Designing a minibinder for a YHS domain-containing protein

The target is a YHS domain-containing protein from Alphaproteobacteria, and the sequence used here may be just one domain of it.

Target sequence: MISVLSALVWLSLAAPHAAEAATTERVVMNRFTGLAIEGFDPVAYFVDQSPERGLPDYEASQAGAVWRFRNEGNRASFVAHPEIYGPQFGGYDPIDLARGVTVAGNPRFWLISGQRLYLFSRDDNRDAFAADPERGQREAKSHWPAAEQDLAQ

Starting binder, 94 residues: EPPKSLLELIKKGLTEEEIEELAEDAGMTKEELEEKIEKLDEEAKKNKDDPPYRHIGLTMVMNAAMDNKKSPEQREKQDKNMRDFHQRLEEAMQ

Predicted starting complex, target first:
């Protein structure tokens, strides 16, 4: 009676965070605000070669997340080409991903390789990736489809 | 019809006066800006990766003009100019 209805309602309500992961935590973001990669500007890694926080004045919605930028130029470039500037694997650490585990990258531990941005949960993961980026990319890529499916649920 | 270089793209999409304005906003002469663009083009040739590198170079040029200490009113004008320039350069890229 109420157990069945409570379970269905609870499943519905108890799953919003996991199902909100389905609005798609394919991008590392704050689950309450939707702010991608702690508000760091994904374009700044390429043009400033440093992790820079974006400003609330310069935002864009993309891939279910809100992105911030240092200036209008960076925002416009990202909107035009999010596939160039957005972190690979949604900003999840590719080394952990190669082990079958989704761990959010830290915006401060970054690498640009092959003109693409990667974020890492730890420095030693970044160093391991940098030692053989082609292998690291390939191994993370092989795990990414399953990880995306898990993140969506 | 697509430009063969970042410098050609800039010259196709912007007038000489607009290029001078971009250089002044970036704190350099037009000649200094064009030299920077040529260096980016040379780097892109050595790296045979493709269109993504040109977009990064374009973004570097535009970003140089945006990193400044202007008043809110001057910044709003700069933001509008940047949106207009970026749109025209994206169109010229095609």
């Amino acid at each position: 009676m109420i157990s069945v209805l409570s379970a269905l309602v609870w499943l519905s309500l108890a799953a919003p965070h996991a199902a909100e992961a389905a609005t798609t935590e394919r991008v590392v973001m704050n689950r309450f605000t939707g702010l991608a990669i702690e508000g760091f500007d994904p374009v700044a890694y390429f043009v400033d070669q440093s992790p820079e926080r974006g400003l609330p004045d310069y935002e864009a919605s993309q891939a279910g997340a809100v992105w911030r930028f240092r200036n209008e130029g960076n925002r416009a470039s990202f909107v035009a080409h999010p596939e160039i500037y957005g972190p690979q694997f949604g900003g999840y650490d590719p080394i952990d991903l190669a082990r079958g585990v989704t761990v959010a990258g830290n915006p401060r531990f970054w690498l640009i390789s092959g003109q693409r941005l990667y974020l890492f949960s730890r420095d030693d993961n970044r160093d391991a990736f940098a030692a053989d980026p082609e292998r690291g990319q390939r191994e993370a890529k092989s795990h990414w489809p399953a990880a995306e499916q898990d993140l969506a649920q | 019809e697509p430009p063969k270089s970042l410098l050609e793209l800039i010259k196709k999409g912007l007038t000489e006066e607009e290029i001078e304005e971009l250089a002044e906003d970036a704190g350099m002469t037009k000649e200094e800006l064009e030299e920077k663009i040529e260096k980016l083009d040379e780097e892109a040739k050595k790296n045979k990766d493709d269109p993504p590198y040109r977009h990064i170079g374009l973004t570097m040029v535009m970003n140089a003009a945006m990193d400044n200490k202007k008043s809110p009113e001057q910044r709003e004008k700069q933001d509008k100019n940047m949106r207009d320039f970026h749109q025209r350069l994206e169109e010229a890229m095609q």

The site on the target is mostly helical, taking in V43, F46, V47, E72 to S77, A80, I84 and Y85. Strands contribute Y58 and R116, and loops add N71, H81 and Q115. The binder meets this surface mainly with its fourth and fifth helices.

Every structure and outcome here is computed, and none is measured. Each variant is built from the best design so far, called the template, and compared with it.

1. What happens when P52->W in helix 4 is combined with D79->R in helix 5? The modelled interface deteriorates sharply, and no reliable binding pose emerges. In the template, P52 rests against the target's I84, while D79 hydrogen-bonds to the target's Y58 and packs against Y58 and E72. Tryptophan adds much bulk, and arginine replaces a short acid with a long base. Either could be responsible.

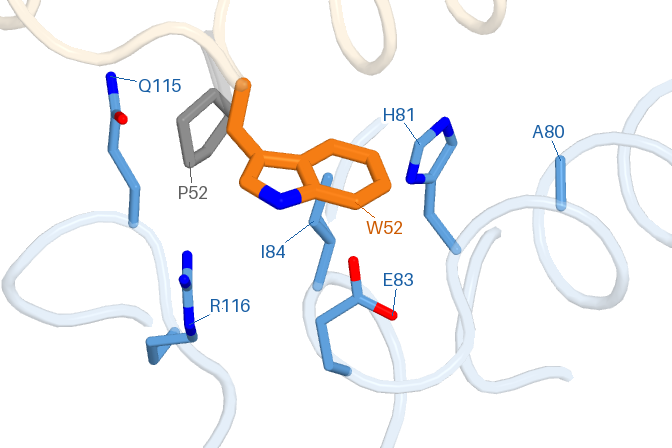
P52->W, overlaid on the template's pose near target H81, I84 and Q115, with the old side chain gray, the new one orange and target residues blue. Here and below, any dashes link polar atoms that lie close in one sampled model; a bond that most other predictions lack is treated as absent in the text.

2. How does H86->E in helix 5 fare? It makes the modelled interface much worse, leaving the binder's placement uncertain. Histidine lies against the target's A76 and S77 and hydrogen-bonds to S77. Glutamate can also accept a hydrogen bond, but it lacks the flat ring and brings a charge that may be costly to bury here.

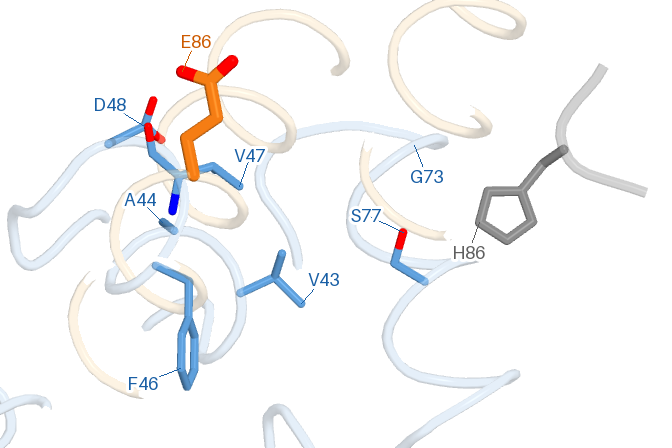
H86->E, overlaid on the template's pose, with target V47, D48, G73 and S77.

3. What about I56->W in helix 4 with R75->L in helix 5? Again the modelled interface deteriorates greatly, with no dependable pose. I56 sits against the target's aromatic F46 and Y85, whereas the binder's R75 only grazes target Y58. Crowding by tryptophan is a plausible cause, though the leucine cannot be ruled out.

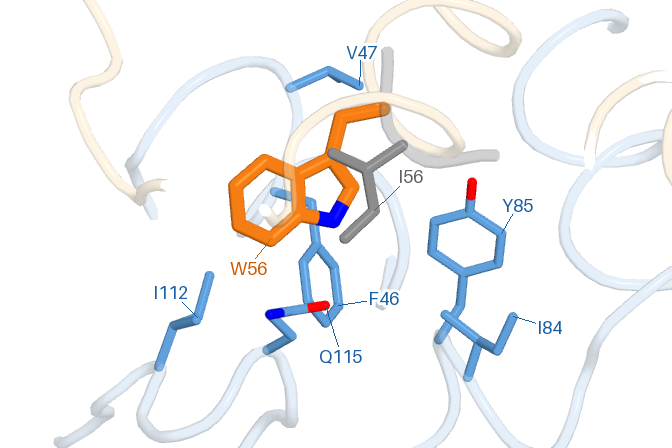
I56->W with target F46, V47, I84 and Y85.

4. What does D79->L do on its own? The result is a severe deterioration of the modelled interface, and the binder finds no convincing position. Leucine resembles aspartate in shape but cannot hydrogen-bond to the target's Y58. This suggests that the position needs a short polar group, which would also fit the arginine result in variant 1.

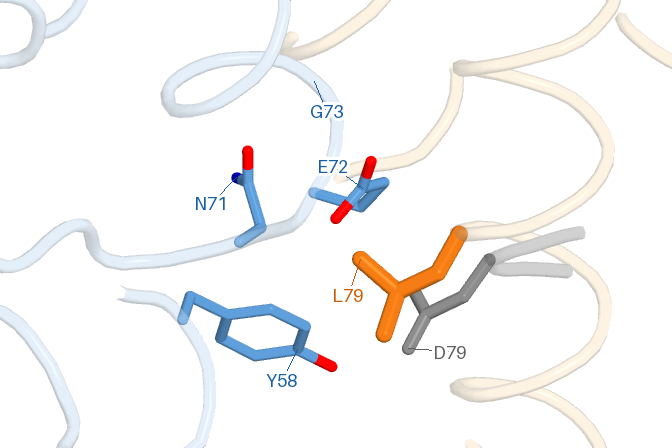
D79->L, overlaid on the template's pose, with target Y58, N71, E72 and G73.

5. Suppose helix 4 receives H55->L: what follows? The modelled interface deteriorates badly, and the docking becomes unreliable. H55 hydrogen-bonds to the target's H81, packs against H81 and I84, and has a backbone hydrogen bond with Y85. Leucine keeps a hydrophobic surface but gives up the ring and its nitrogens, so this spot probably asks for flatness, polarity or both.

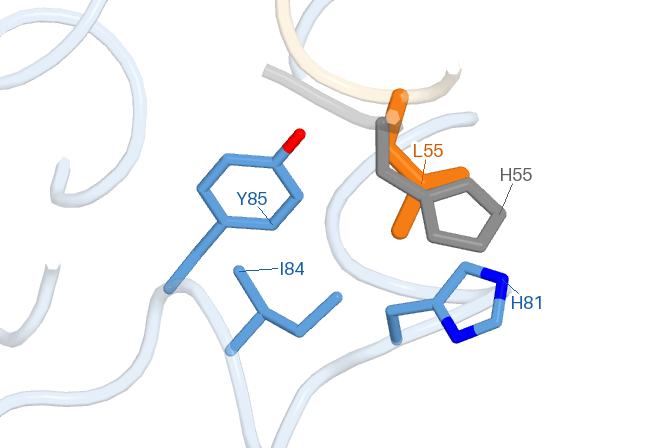
H55->L, overlaid on the template's pose, with target H81, I84 and Y85.

6. Where do I56->M and M60->A, a turn apart in helix 4, take the design? They lead to a far poorer modelled interface, without a trustworthy pose. Methionine trades the branched isoleucine for a flexible chain beside target F46 and Y85, and alanine removes most of the side chain that covered target V47. Both may loosen the packing on this hydrophobic patch, but their effects cannot be separated.

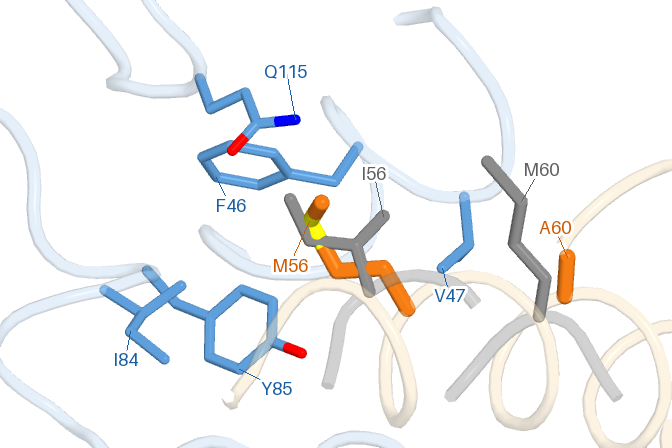
I56->M and M60->A, overlaid on the template's pose, with target F46, V47 and Y85.

7. How does helix 5 respond to R83->V with E90->M? The modelled interface suffers heavily, and no pose is well supported. R83 packs against the target's E72, and E90 against its A80. Valine shortens the reach and removes a positive charge near an acid, while methionine removes a negative charge. Both are also less suited to water, so there are several possible causes.

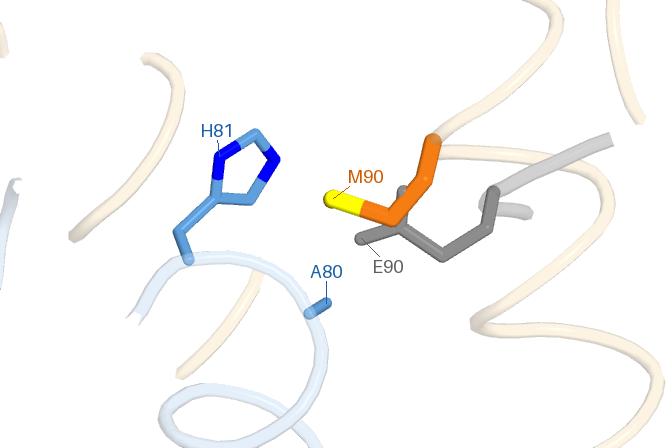
E90->M with target A80 and H81.

8. What comes of P51->L and I56->V, both in helix 4? The modelled interface improves greatly, and this variant becomes the template. Valine still packs against target F46 and Y85, although the backbone hydrogen bond to Y85 disappears, and the binder's M82 gains contact with target G73. Position 51 makes no lasting contact before or after. A smaller branched residue may let the helix sit more snugly, or removing proline may benefit the helix itself; the credit belongs to the pair.

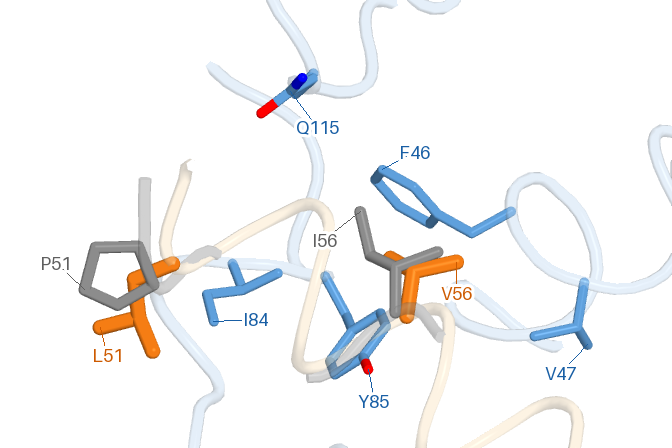
I56->V and P51->L, with target F46, V47, I84 and Y85.

9. What is the effect of D50->N, in the loop before helix 4, together with V56->P? A large deterioration of the modelled interface follows, with the pose left in doubt. D50 only brushes the target's Q115, while V56 lies on F46 and Y85. Proline lacks the backbone NH that a helix uses and could distort this stretch, making it the likelier culprit, though it is not tested alone.

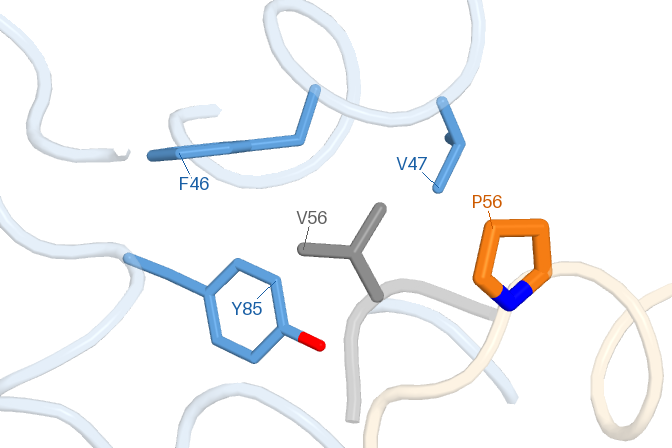
V56->P, overlaid on the template's pose, with target F46, V47 and Y85.

10. What if M60->K is made in helix 4? The modelled interface is essentially unchanged, and the template keeps methionine. Lysine packs against target V47 just as methionine does. Presumably its hydrocarbon stem supplies the contact while its charged tip stays in water.

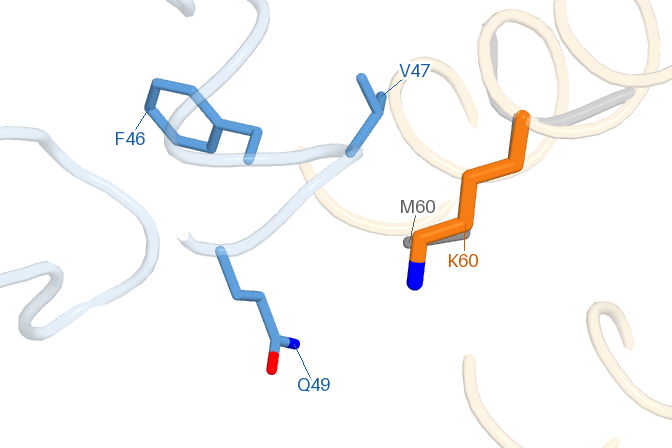
M60->K with target F46, V47 and Q49.

11. How does P52->L compare with the template? The modelled interface deteriorates. Leucine keeps the contact with target I84 and adds one with Q115, but the binder's M82, over in helix 5, loses touch with target E72 and G73. A larger residue here may shift the whole binder, an idea that also fits the tryptophan in variant 1.

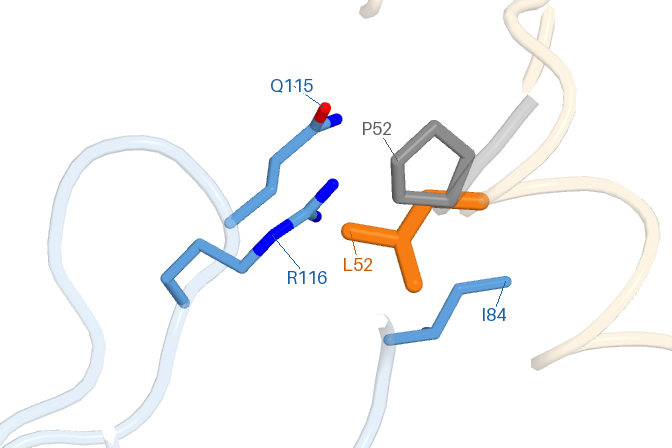
P52->L with target I84, Q115 and R116.

12. What does M66->Q, late in helix 4, bring? It improves the modelled interface and is carried into the template. Glutamine packs against target N71 as methionine did, and its amide also hydrogen-bonds to the backbone of target E72 and G73. Satisfying these backbone groups apparently outweighs the loss of contact between binder M82 and target G73.

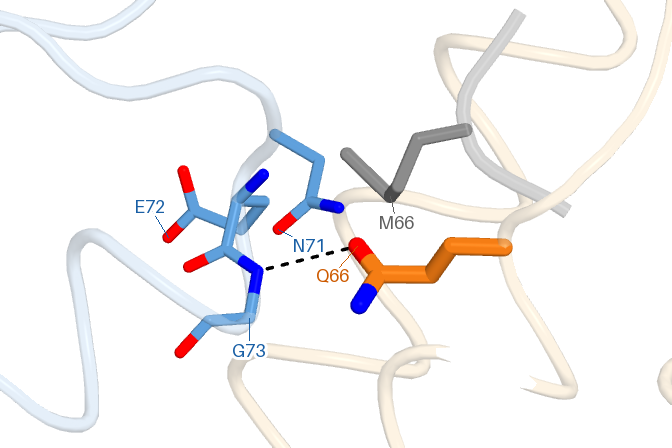
M66->Q with target N71, E72 and G73.

13. What results from I10->L in helix 1 with R83->I in helix 5? The modelled interface gets worse. Position 10 has no steady contact with the target in either form. Isoleucine 83 still packs against target E72, and the binder's D67 even gains a salt bridge to target R70, so the contacts do not explain the decline. Losing a positive charge near E72, as in variant 7, may matter, but so may a change within the binder's fold.

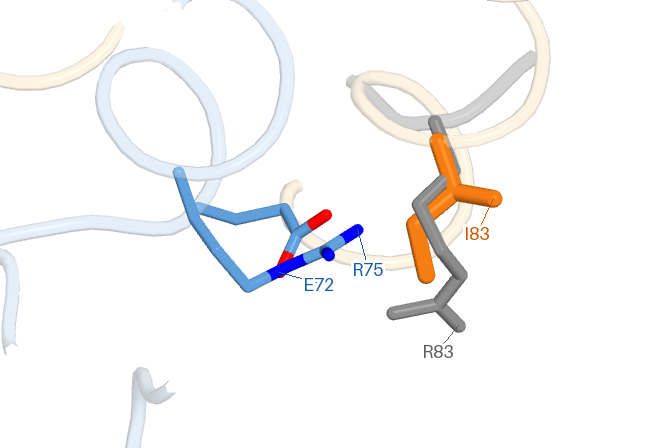
R83->I with target E72 and R75.

14. And how does Q66->D perform? Here the modelled interface deteriorates. Aspartate still packs against target N71, but the hydrogen bonds to the backbone of E72 and G73 are gone. It is shorter than glutamine, cannot donate a hydrogen bond, and brings negative charge near E72. Methionine lacked those bonds too, which supports the view that they are glutamine's advantage.

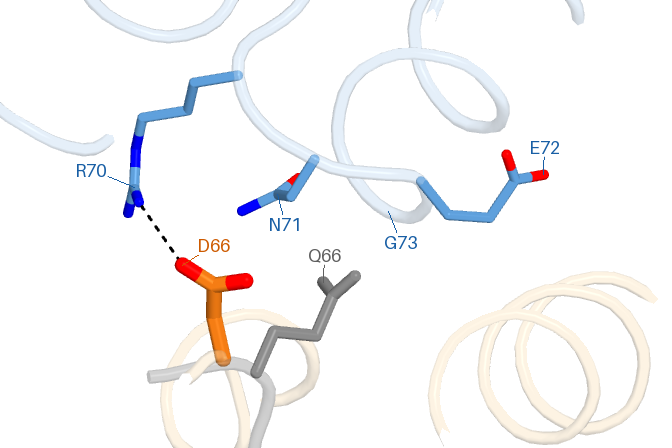
Q66->D with target R70, N71, E72 and G73.

15. What follows from D67->S, in the loop after helix 4? The modelled interface deteriorates drastically, and no credible pose remains. D67 has no steady target contact in the template, so the contacts offer no direct explanation. It does form a salt bridge with target R70 in the starting design and in variant 13, so an intermittent attraction, or a role in shaping the loop, is possible.

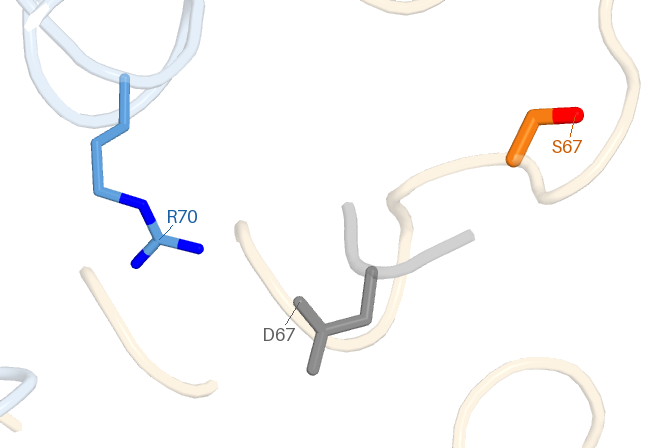
D67->S, overlaid on the template's pose, with target R70.

16. What does M82->Q in helix 5 change? The modelled interface improves, and the variant becomes the template. Methionine packs against target E72, whereas glutamine reaches both E72 and G73. No new hydrogen bond appears at this position, so the gain may come from a closer fit and from a polar side chain suiting this polar surface.

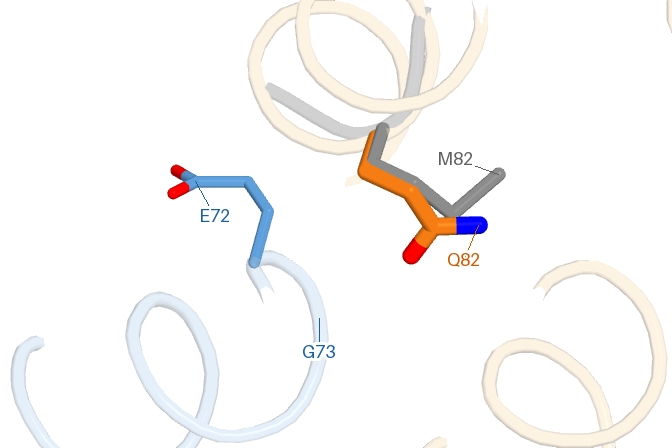
M82->Q with target E72 and G73.

The best design overall is variant 16, which carries P51->L, I56->V, M66->Q and M82->Q. Its interface is confidently predicted and far better than that of the starting design.

Final sequence: EPPKSLLELIKKGLTEEEIEELAEDAGMTKEELEEKIEKLDEEAKKNKDDLPYRHVGLTMVMNAAQDNKKSPEQREKQDKNQRDFHQRLEEAMQ

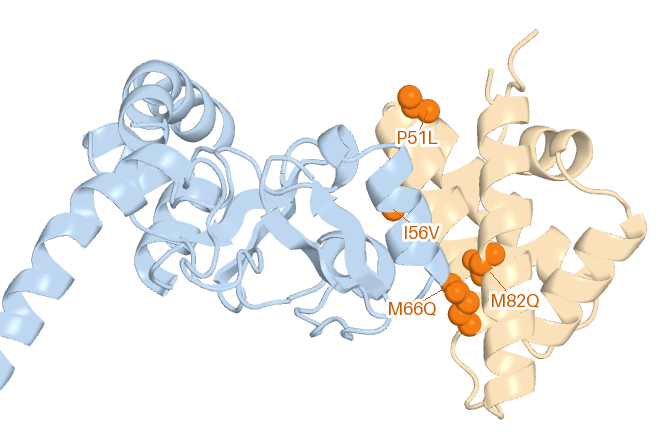
The final complex, with the target pale blue, the binder pale orange and side chains that differ from the start as orange spheres.

What, then, does this target want? On helix 4, the predictions favor a compact branched residue at 56 against target F46 and Y85, with valine doing best in the company of L51. They favor proline at 52 beside target I84, histidine at 55 among target H81, I84 and Y85, and a long side chain at 60, methionine or lysine, over target V47. Binder Y53, T59 and N63, never varied, add hydrogen bonds to target Q115, to S77 and Y85, and to N71, respectively.

Around target N71 to G73, the predictions favor glutamine at binder positions 66 and 82, the former hydrogen-bonding to the target's backbone. Helix 5 also does best with D79 bonded to target Y58 and the H86 ring against target A76 and S77. Binder R83 and E90 are worth keeping, though they were only changed in pairs.

The predictions argue against leucine at 52, 55 or 79, an acid at 66 or 86, and serine in place of D67, despite its lack of a steady contact. Less certainly, they warn against a bulky, flexible or helix-breaking residue at 56.